Nanobody mutations against a Weissella acylphosphatase

A glutamate on a helix of Weissella acylphosphatase offers its negative charge to a nanobody, at a site that spans the helix and neighbouring strands. All structures and outcomes here are computed predictions, and none has been measured.

Target sequence: MTIQAIQVQVTGRVQGVGFRYFVKLEAKRLGLVGSATNQADGSVLALAQGEETVLADFIDFLTHRQPAPYGRVDAVQQKIVAVNPQLTRFETH

Starting nanobody: QVQLQESGGGLVQAGGSLKLSCTASGLTNEVYNMGWFRQIARKKREFVASISALSGRTNYLDSVKGRFIISRDDAKNTLYLQMNSLKPEDTAVYYCAAPKSLRLSTNEEDYDYWGQGTQVTVSS

The two are predicted to dock like this:
């Protein structure tokens, strides 16, 4: 199984609504490492690193589950990024 | 609007080769998995090959392994199927397809976008 990394831009009402906490919780449940970081434009930038099939589950979560009850995910845009073998956990910033 | 357009089909003698192309436009994500399916007359559409956007990992129908090669050129937004050592049983309409999901699948119901198809006919 090959470790991959993706960068995911999440737009919508995703700041100030607990979104990054729910993302961190799901990422940990899936065994992913990376981060979820608030951006100046109001979006959240997630970095997720793990096995390919688990990354697909993570994207499905972000796209379909609407995990923050007072928020709303409007769009998810993903791209491949380089694997960082030093990452050991999933953090929020 | 997402559009997939196949080309490269035609008539070829058994043992010959063809290269199919599929151009994609209107995609909203920067990466998509892609695949090829085929419809043999009076049969269910069957999986032929797929390629992962994340890893480049490929799946093939067992009967085409070693003869068909799926590949992609991201700069041209183009998917290819190199078909070698063609047999009469490869005669079918070939379809290009892409899912919204990043999950690599051999199941046609997991694919959301489809081309119009291109006919491949292999004569004996």
């Amino acid at each position: 199984m090959t470790i991959q990394a993706i960068q995911v831009q999440v737009t919508g009402r995703v700041q100030g609504v607990g979104f990054r906490y729910f993302v961190k919780l799901e990422a940990k449940r899936l065994g992913l490492v990376g981060s979820a970081t608030n951006q100046a434009d109001g979006s959240v930038l997630a970095l997720a690193q793990g096995e390919e099939t688990v990354l697909a589950d993570f994207i499905d979560f972000l796209t379909h589950r609407q995990p923050a009850p007072y928020g709303r995910v409007d769009a998810v845009q993903q791209k491949i990024v380089a694997v960082n073998p030093q990452l050991t956990r999933f953090e929020t910033h | 609007q997402v559009q997939l357009q196949e080309s490269g089909g035609g008539l070829v003698q058994a043992g010959g080769s063809l290269k199919l192309s599929c151009t994609a436009s209107g995609l909203t994500n920067e990466v998509y998995n892609m695949g090829w399916f085929r419809q043999i007359a009076r049969k269910k559409r069957e999986f032929v090959a797929s390629i992962s956007a994340l890893s480049g990992r490929t799946n093939y129908l067992d009967s085409v392994k070693g003869r068909f090669i799926i590949s992609r050129d991201d700069a041209k937004n183009t998917l290819y199927l190199q078909m070698n050592s063609l047999k009469p049983e490869d005669t079918a309409v070939y379809y290009c397809a892409a899912p919204k999901s990043l999950r690599l699948s051999t199941n046609e119901e997991d694919y959301d976008y489809w081309g119009q198809g291109t006919q491949v006919t292999v004569s004996s």

Numbering runs sequentially along each chain rather than by an antibody scheme. The nanobody's binding loops are CDR1, CDR2 and CDR3. Each variant mutates the current lead, initially the starting nanobody, and is compared with it.

1. Problem: Ser52 in CDR2 hydrogen-bonds to that glutamate, the target's Glu52. What does Ser52→Asp do? Solution: The variant is inferior by the score and is dropped. No reliable binding position emerges, probably because aspartate replaces a hydrogen-bond donor with a charge that repels the glutamate.

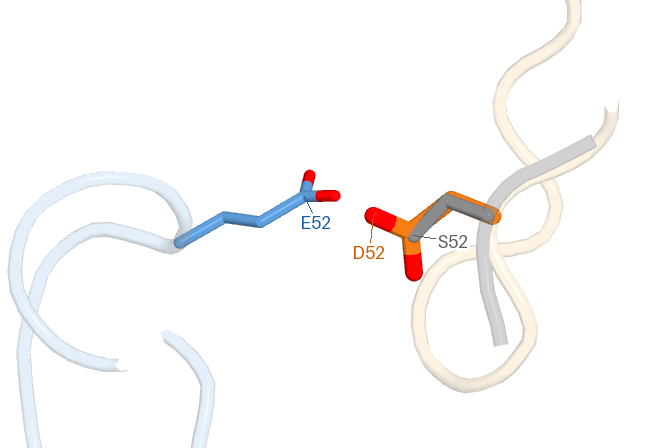
Ser52→Asp beside target Glu52, overlaid on the earlier pose, with the old side chain gray, the new one orange and target residues blue. In every panel, a dashed line is a polar contact in that particular model; the text counts only contacts that most of the models share.

2. Problem: Glu30 in CDR1 rests against target Lys79, and Arg103 in CDR3 forms a salt bridge with target Asp57. How do Glu30→Gln and Arg103→Tyr fare together? Solution: Superior by the score, this variant becomes the current lead. Gln30 contacts target Gln77, while Tyr103 lies along the helix at Ala56, Asp57 and Asp60 and hydrogen-bonds to Asp57. The ring's broad contact may help, but this pair cannot apportion credit.

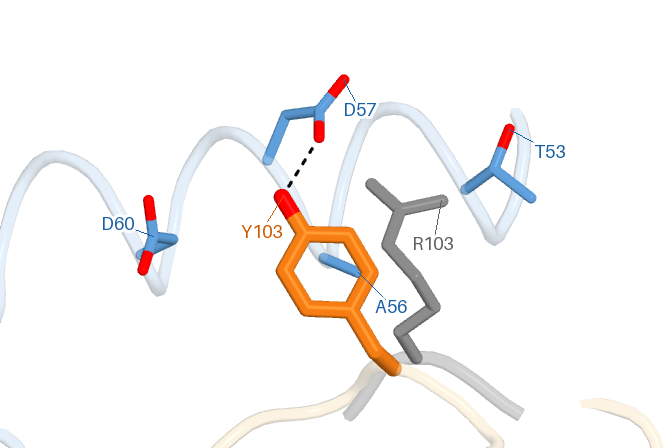
Arg103→Tyr with target Thr53, Ala56, Asp57 and Asp60.

3. Problem: Asn29 in CDR1 grazes target Gln78 and Lys79, and Ser55 in CDR2 hydrogen-bonds to target Glu52. What follows from Asn29→Gln with Ser55→Gly? Solution: The score rates the pair far inferior, and the complex cannot be modelled with confidence. Glycine removes a hydroxyl and loosens the loop, a plausible cause, although Gln29 may contribute.

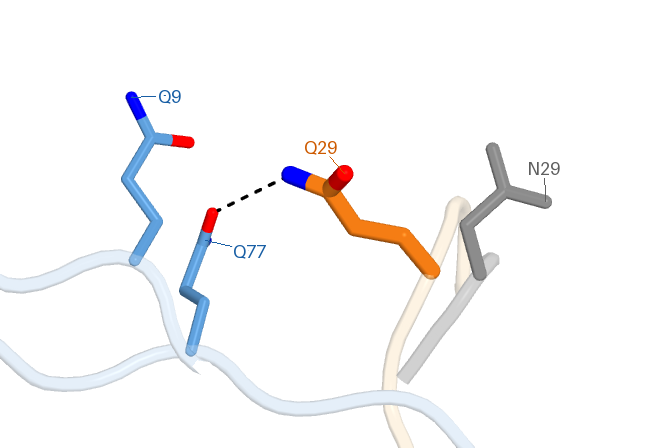
Asn29→Gln with target Gln9 and Gln77.

4. Problem: Val31 in CDR1 hydrogen-bonds through its backbone to target Gln78 and lies against Gln78, Lys79 and Ile80. What about Val31→Ser? Solution: Serine is superior by the score and is carried forward. It keeps the backbone bonding and the contact with Lys79 and Ile80, and adds a hydrogen bond to Ile80's backbone. A small hydroxyl seems well suited to this strand's exposed polar groups.

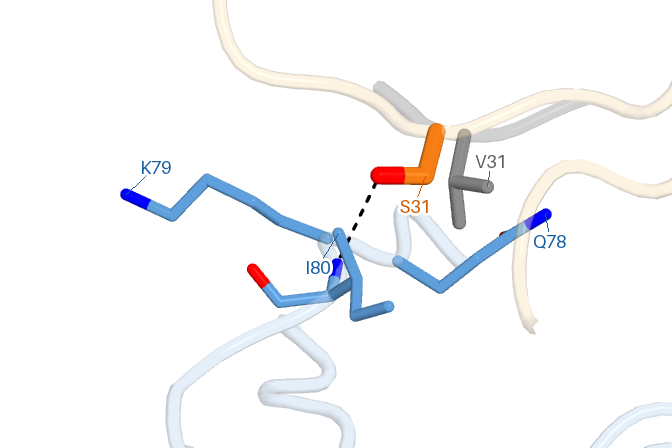
Val31→Ser with target Gln78, Lys79 and Ile80.

5. Problem: Ser31 now bonds to that strand, while Lys100 in CDR3 only brushes target Ile59 and Gln78. How does Ser31→Ile with Lys100→Arg compare? Solution: It is far inferior by the score. Ile31 loses the bond to Ile80 and part of the bonding to Gln78, which Arg100 merely skims. Nanobody Leu54 and Leu102 also lose contact with target Leu55 and Gln78, respectively. Extra bulk may shift the loops, though either mutation could be responsible.

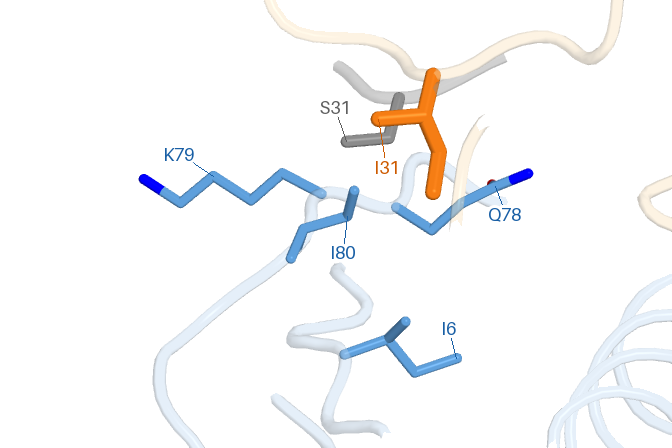
Ser31→Ile with target Ile6, Gln78, Lys79 and Ile80.

6. Problem: Ala53 in CDR2 sits at the fringe of target Ile80, and Lys100 lightly meets Ile59 and Gln78. What comes of Ala53→Tyr with Lys100→Arg? Solution: By the score, the variant is far inferior, and its placement is uncertain. Tyrosine may not fit where alanine did, but arginine's effect cannot be separated out.

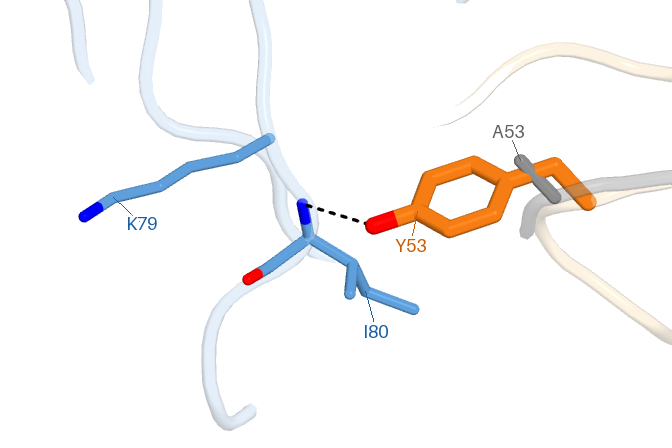
Ala53→Tyr with target Lys79 and Ile80.

7. Problem: Leu54 in CDR2 nestles among target Gln4, Glu52, Leu55 and Ile80, its backbone bonding to Gln4. How does Leu54→Lys fare alongside Ser31→Ile, at the strand-bonding serine? Solution: The result is far inferior by the score, with no dependable model of the complex. Lysine brings charge into a partly hydrophobic patch and isoleucine removes the serine hydroxyl, so both are suspects.

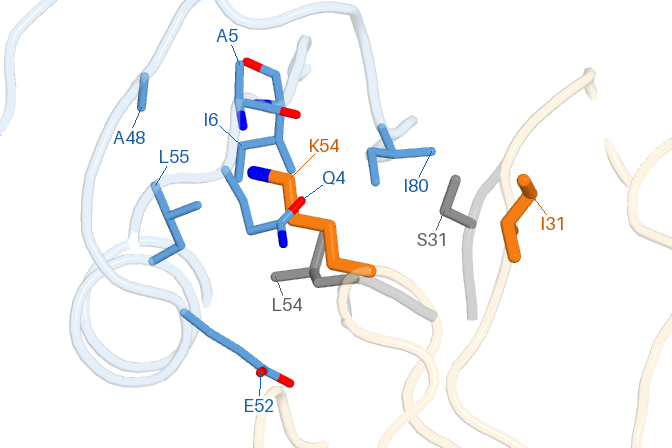
Leu54→Lys and Ser31→Ile overlaid on the earlier pose, with target residues including Gln4, Ile6, Glu52, Leu55 and Ile80.

8. Problem: Ser31 bonds to target Gln78 and Ile80, and Ser52 to target Glu52. What happens with Ser31→Trp and Ser52→Tyr? Solution: The score marks this variant far inferior, and the nanobody finds no convincing seat. Large rings probably crowd places that fit a serine, though their separate effects are unknown.

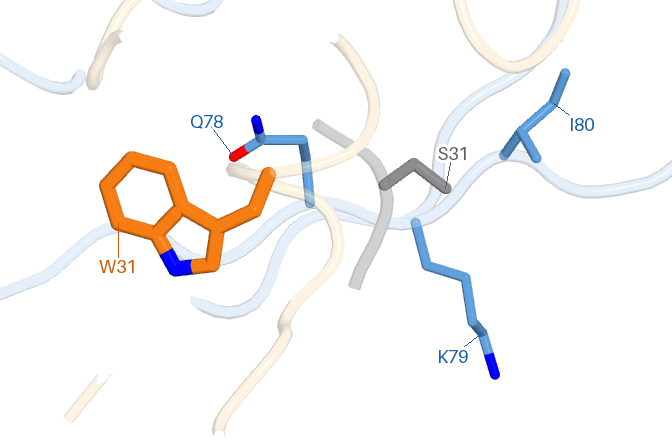
Ser31→Trp overlaid on the earlier pose, with target Gln78, Lys79 and Ile80.

9. Problem: Asn107 in CDR3 has no lasting contact with the target. Does Asn107→Arg matter? Solution: The variant is about level by the score, so the current lead stays. Arginine also makes no stable contact, which likely leaves its charge with little to do.

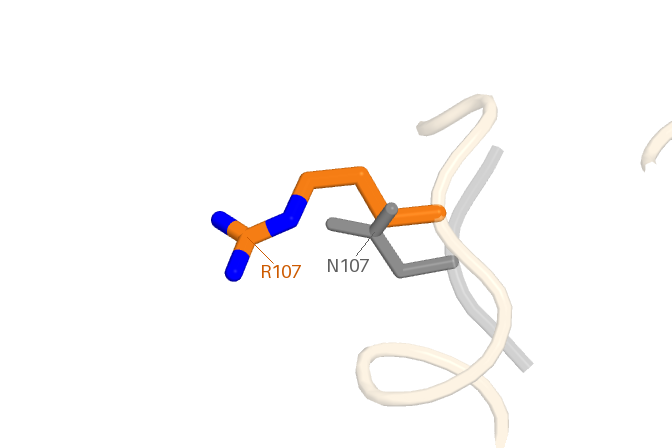
Asn107→Arg, with no target residue near enough to draw.

10. Problem: Ser31 touches target Lys79 and bonds to Gln78 and Ile80. What does Ser31→Gln do alone? Solution: Glutamine is far inferior by the score and leaves the binding arrangement unresolved. Polarity alone is evidently insufficient, and the longer side chain probably overshoots the backbone that serine reaches.

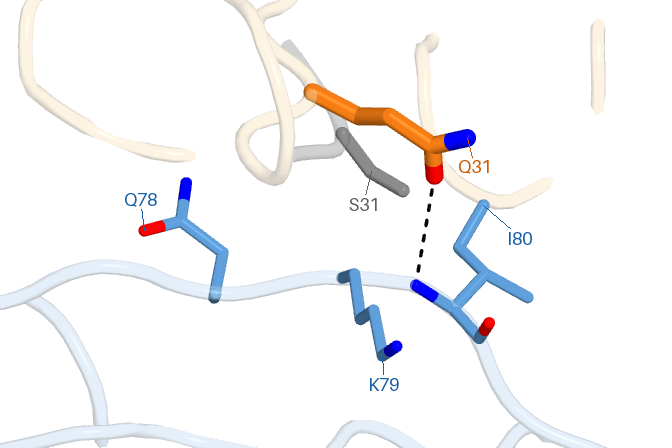
Ser31→Gln with target Gln78, Lys79 and Ile80.

11. Problem: Tyr103 covers target Ala56, Asp57 and Asp60 and hydrogen-bonds to Asp57. How does the reversal Tyr103→Arg compare? Solution: It is inferior by the score. Yet arginine keeps the Ala56 contact and forms salt bridges with Asp57 and Asp60, while nanobody Ser101 gains a hydrogen bond to Asp60 and Leu102 reaches target Ile6. Exposed salt bridges compete with water and may be worth less than the ring's fit. This supports a role for tyrosine in variant 2.

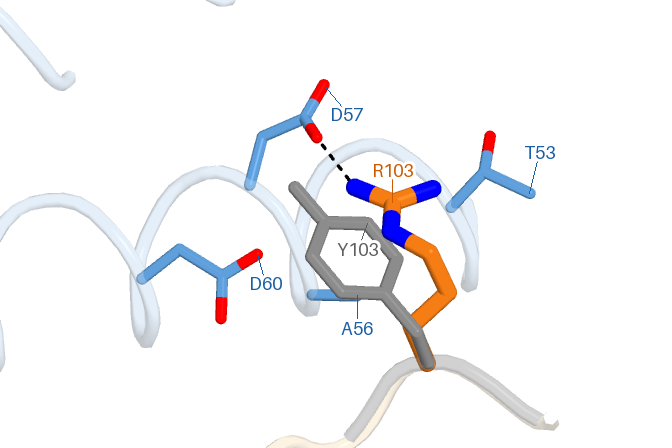
Tyr103→Arg with target Thr53, Ala56, Asp57 and Asp60.

12. Problem: Leu102 in CDR3 sits between helix and strand, against target Ala56, Ile59 and Gln78. What is the effect of Leu102→Ile? Solution: The isomer is far inferior by the score, and no trustworthy docking results. Isoleucine is similarly hydrophobic but branches closer to the backbone, suggesting that shape matters here.

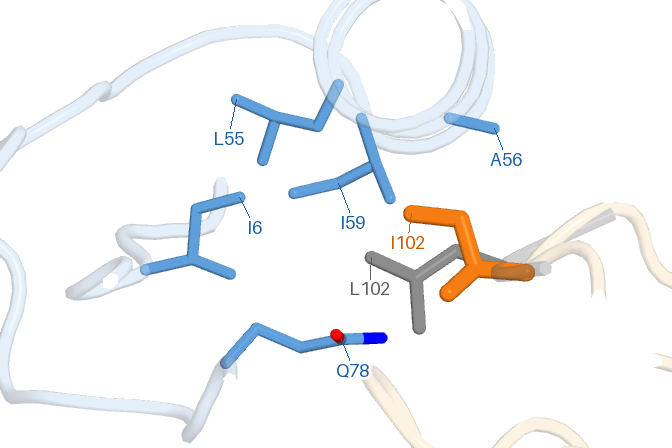
Leu102→Ile with target Ile6, Leu55, Ala56, Ile59 and Gln78.

13. Problem: Neither Pro99 nor Asn107 in CDR3 holds a contact with the target. What do Pro99→Ala and Asn107→Arg do together? Solution: The pair is superior by the score and becomes the current lead. Neither new residue engages the target, and Ser31 loses some contact with Ile80, so contacts do not explain the gain. Since Arg107 alone changed little, removing proline's backbone restraint is the likelier cause.

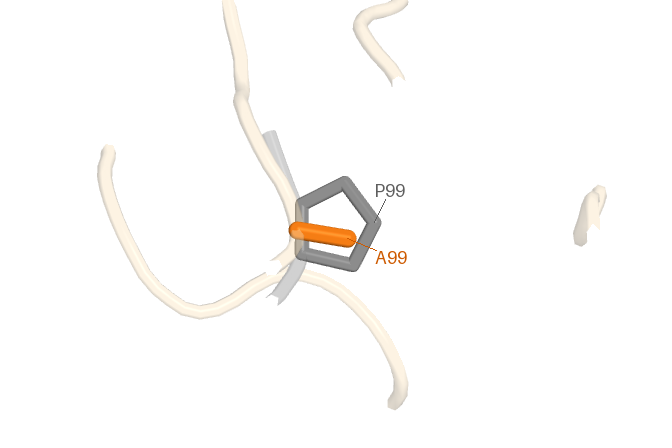
Pro99→Ala, with no target residue near enough to draw.

14. Problem: Gln30 leans on target Gln77, and Ser31 bonds to Gln78 and Ile80. How does Gln30→Ile with Ser31→Val fare? Solution: The score finds it inferior. Ile30 only skirts Gln77 and Gln78, and Leu102 loses contact with Gln78. Val31 retains the backbone bonding and touches Gln78 through Ile80, but lacks serine's bond to Ile80. That loss is consistent with variant 4, though Ile30 may share the blame.

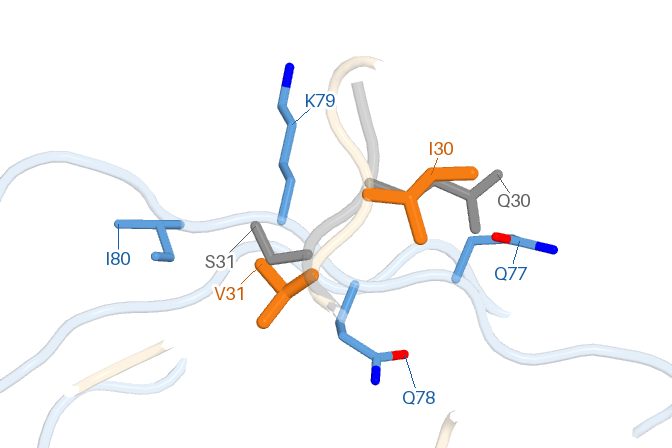
Ser31→Val and Gln30→Ile with target Gln77, Gln78, Lys79 and Ile80.

15. Problem: Glu108 in CDR3 makes no persistent target contact. What does Glu108→Pro change? Solution: The score is essentially unmoved, and the mutation is not kept. Proline also stays off the target, and this part of the loop appears to tolerate its stiffness.

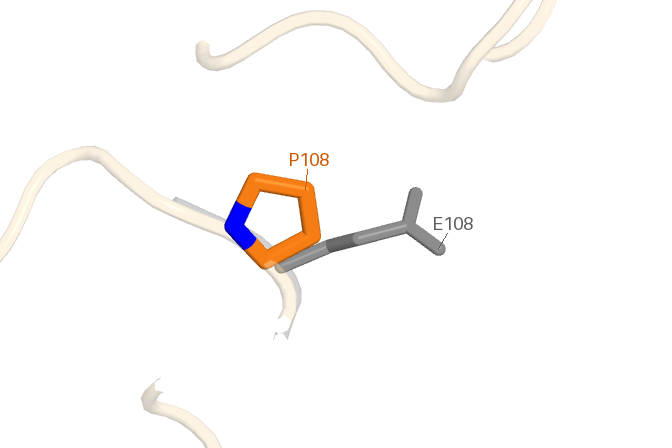
Glu108→Pro, with no target residue near enough to draw.

16. Problem: In CDR2, Ser52 hydrogen-bonds to target Glu52 and Arg57 forms a salt bridge with it. What results from Ser52→Asn with Arg57→Ser? Solution: This variant is far inferior by the score, with no well-defined complex. It removes the glutamate's counter-charge and reshapes a donor, and either change could disrupt the cluster.

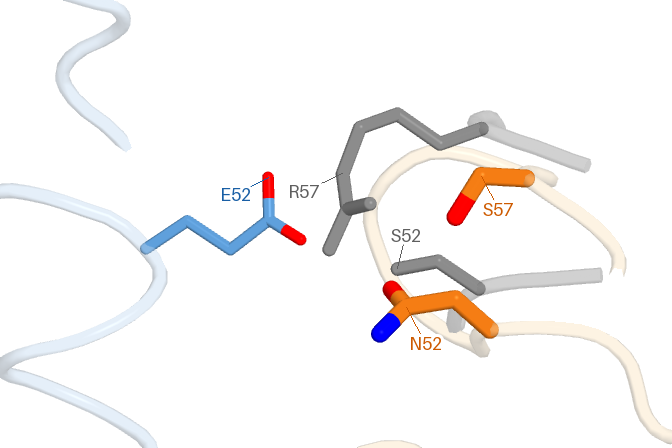
Ser52→Asn and Arg57→Ser with target Glu52.

17. Problem: Tyr32 in CDR1 makes only glancing contact with target Gln78. How does Tyr32→Leu compare? Solution: Leucine is superior by the score and joins the current lead. Its contact with Gln78 is just as slight, offering no direct explanation. The smaller side chain may let neighbouring loops settle differently.

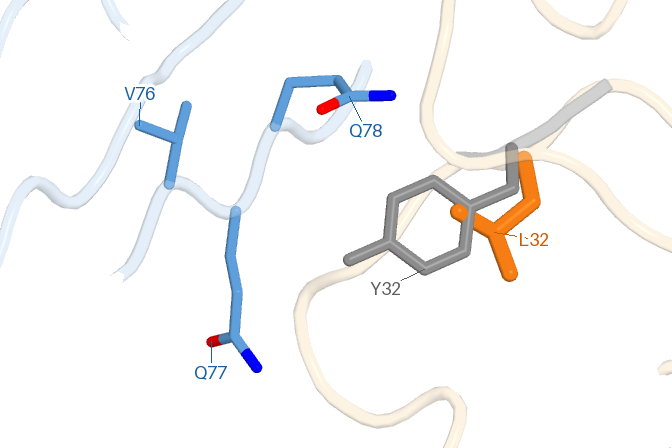
Tyr32→Leu with target Val76, Gln77 and Gln78.

18. Problem: Ser55 hydrogen-bonds to target Glu52, and Lys100's backbone now bonds to target Gln78. What do Ser55→Asp and Lys100→Arg do? Solution: Together they are far inferior by the score, and the nanobody cannot be placed reliably. Aspartate probably repels the glutamate. Arg100 appears only in far inferior variants, but never alone, so its share is unknown.

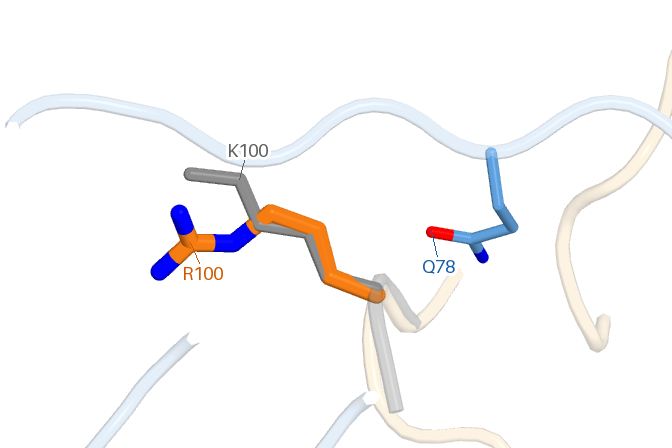
Lys100→Arg overlaid on the earlier pose, with target Gln78.

The best design is variant 17, which carries Glu30→Gln, Val31→Ser, Tyr32→Leu, Pro99→Ala, Arg103→Tyr and Asn107→Arg. It is far superior to the start by the score, and its interface is predicted with confidence.

Final nanobody: QVQLQESGGGLVQAGGSLKLSCTASGLTNQSLNMGWFRQIARKKREFVASISALSGRTNYLDSVKGRFIISRDDAKNTLYLQMNSLKPEDTAVYYCAAAKSLYLSTREEDYDYWGQGTQVTVSS

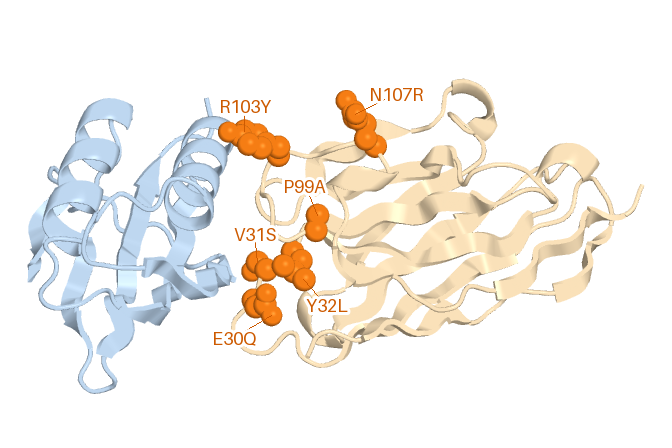
The whole final complex, with the target pale blue, the nanobody pale orange and side chains differing from the start as orange spheres.

The predictions favor surrounding the target's Glu52 with small donors and a positive charge, supplied by nanobody Ser52, Ser55 and Arg57. Along the target strand from Gln77 to Ile80, they favor Ser31, small enough to bond to the backbone, with Gln30 and the backbone of Lys100 adding contacts. Nanobody Leu54 covers target Ile6, Leu55 and Ile80, while position 102 prefers leucine's shape against Ala56 and Ile59. Over target Asp57 and Asp60, Tyr103 is favored above arginine. Leu32 and probably Ala99 help indirectly.

The same predictions argue against acidic residues near the target's Glu52, larger side chains at nanobody position 31 and isoleucine at 102. Rings at 52 or 53, glycine at 55, lysine at 54 and arginine at 100 also warrant caution, although each is tested only alongside another mutation.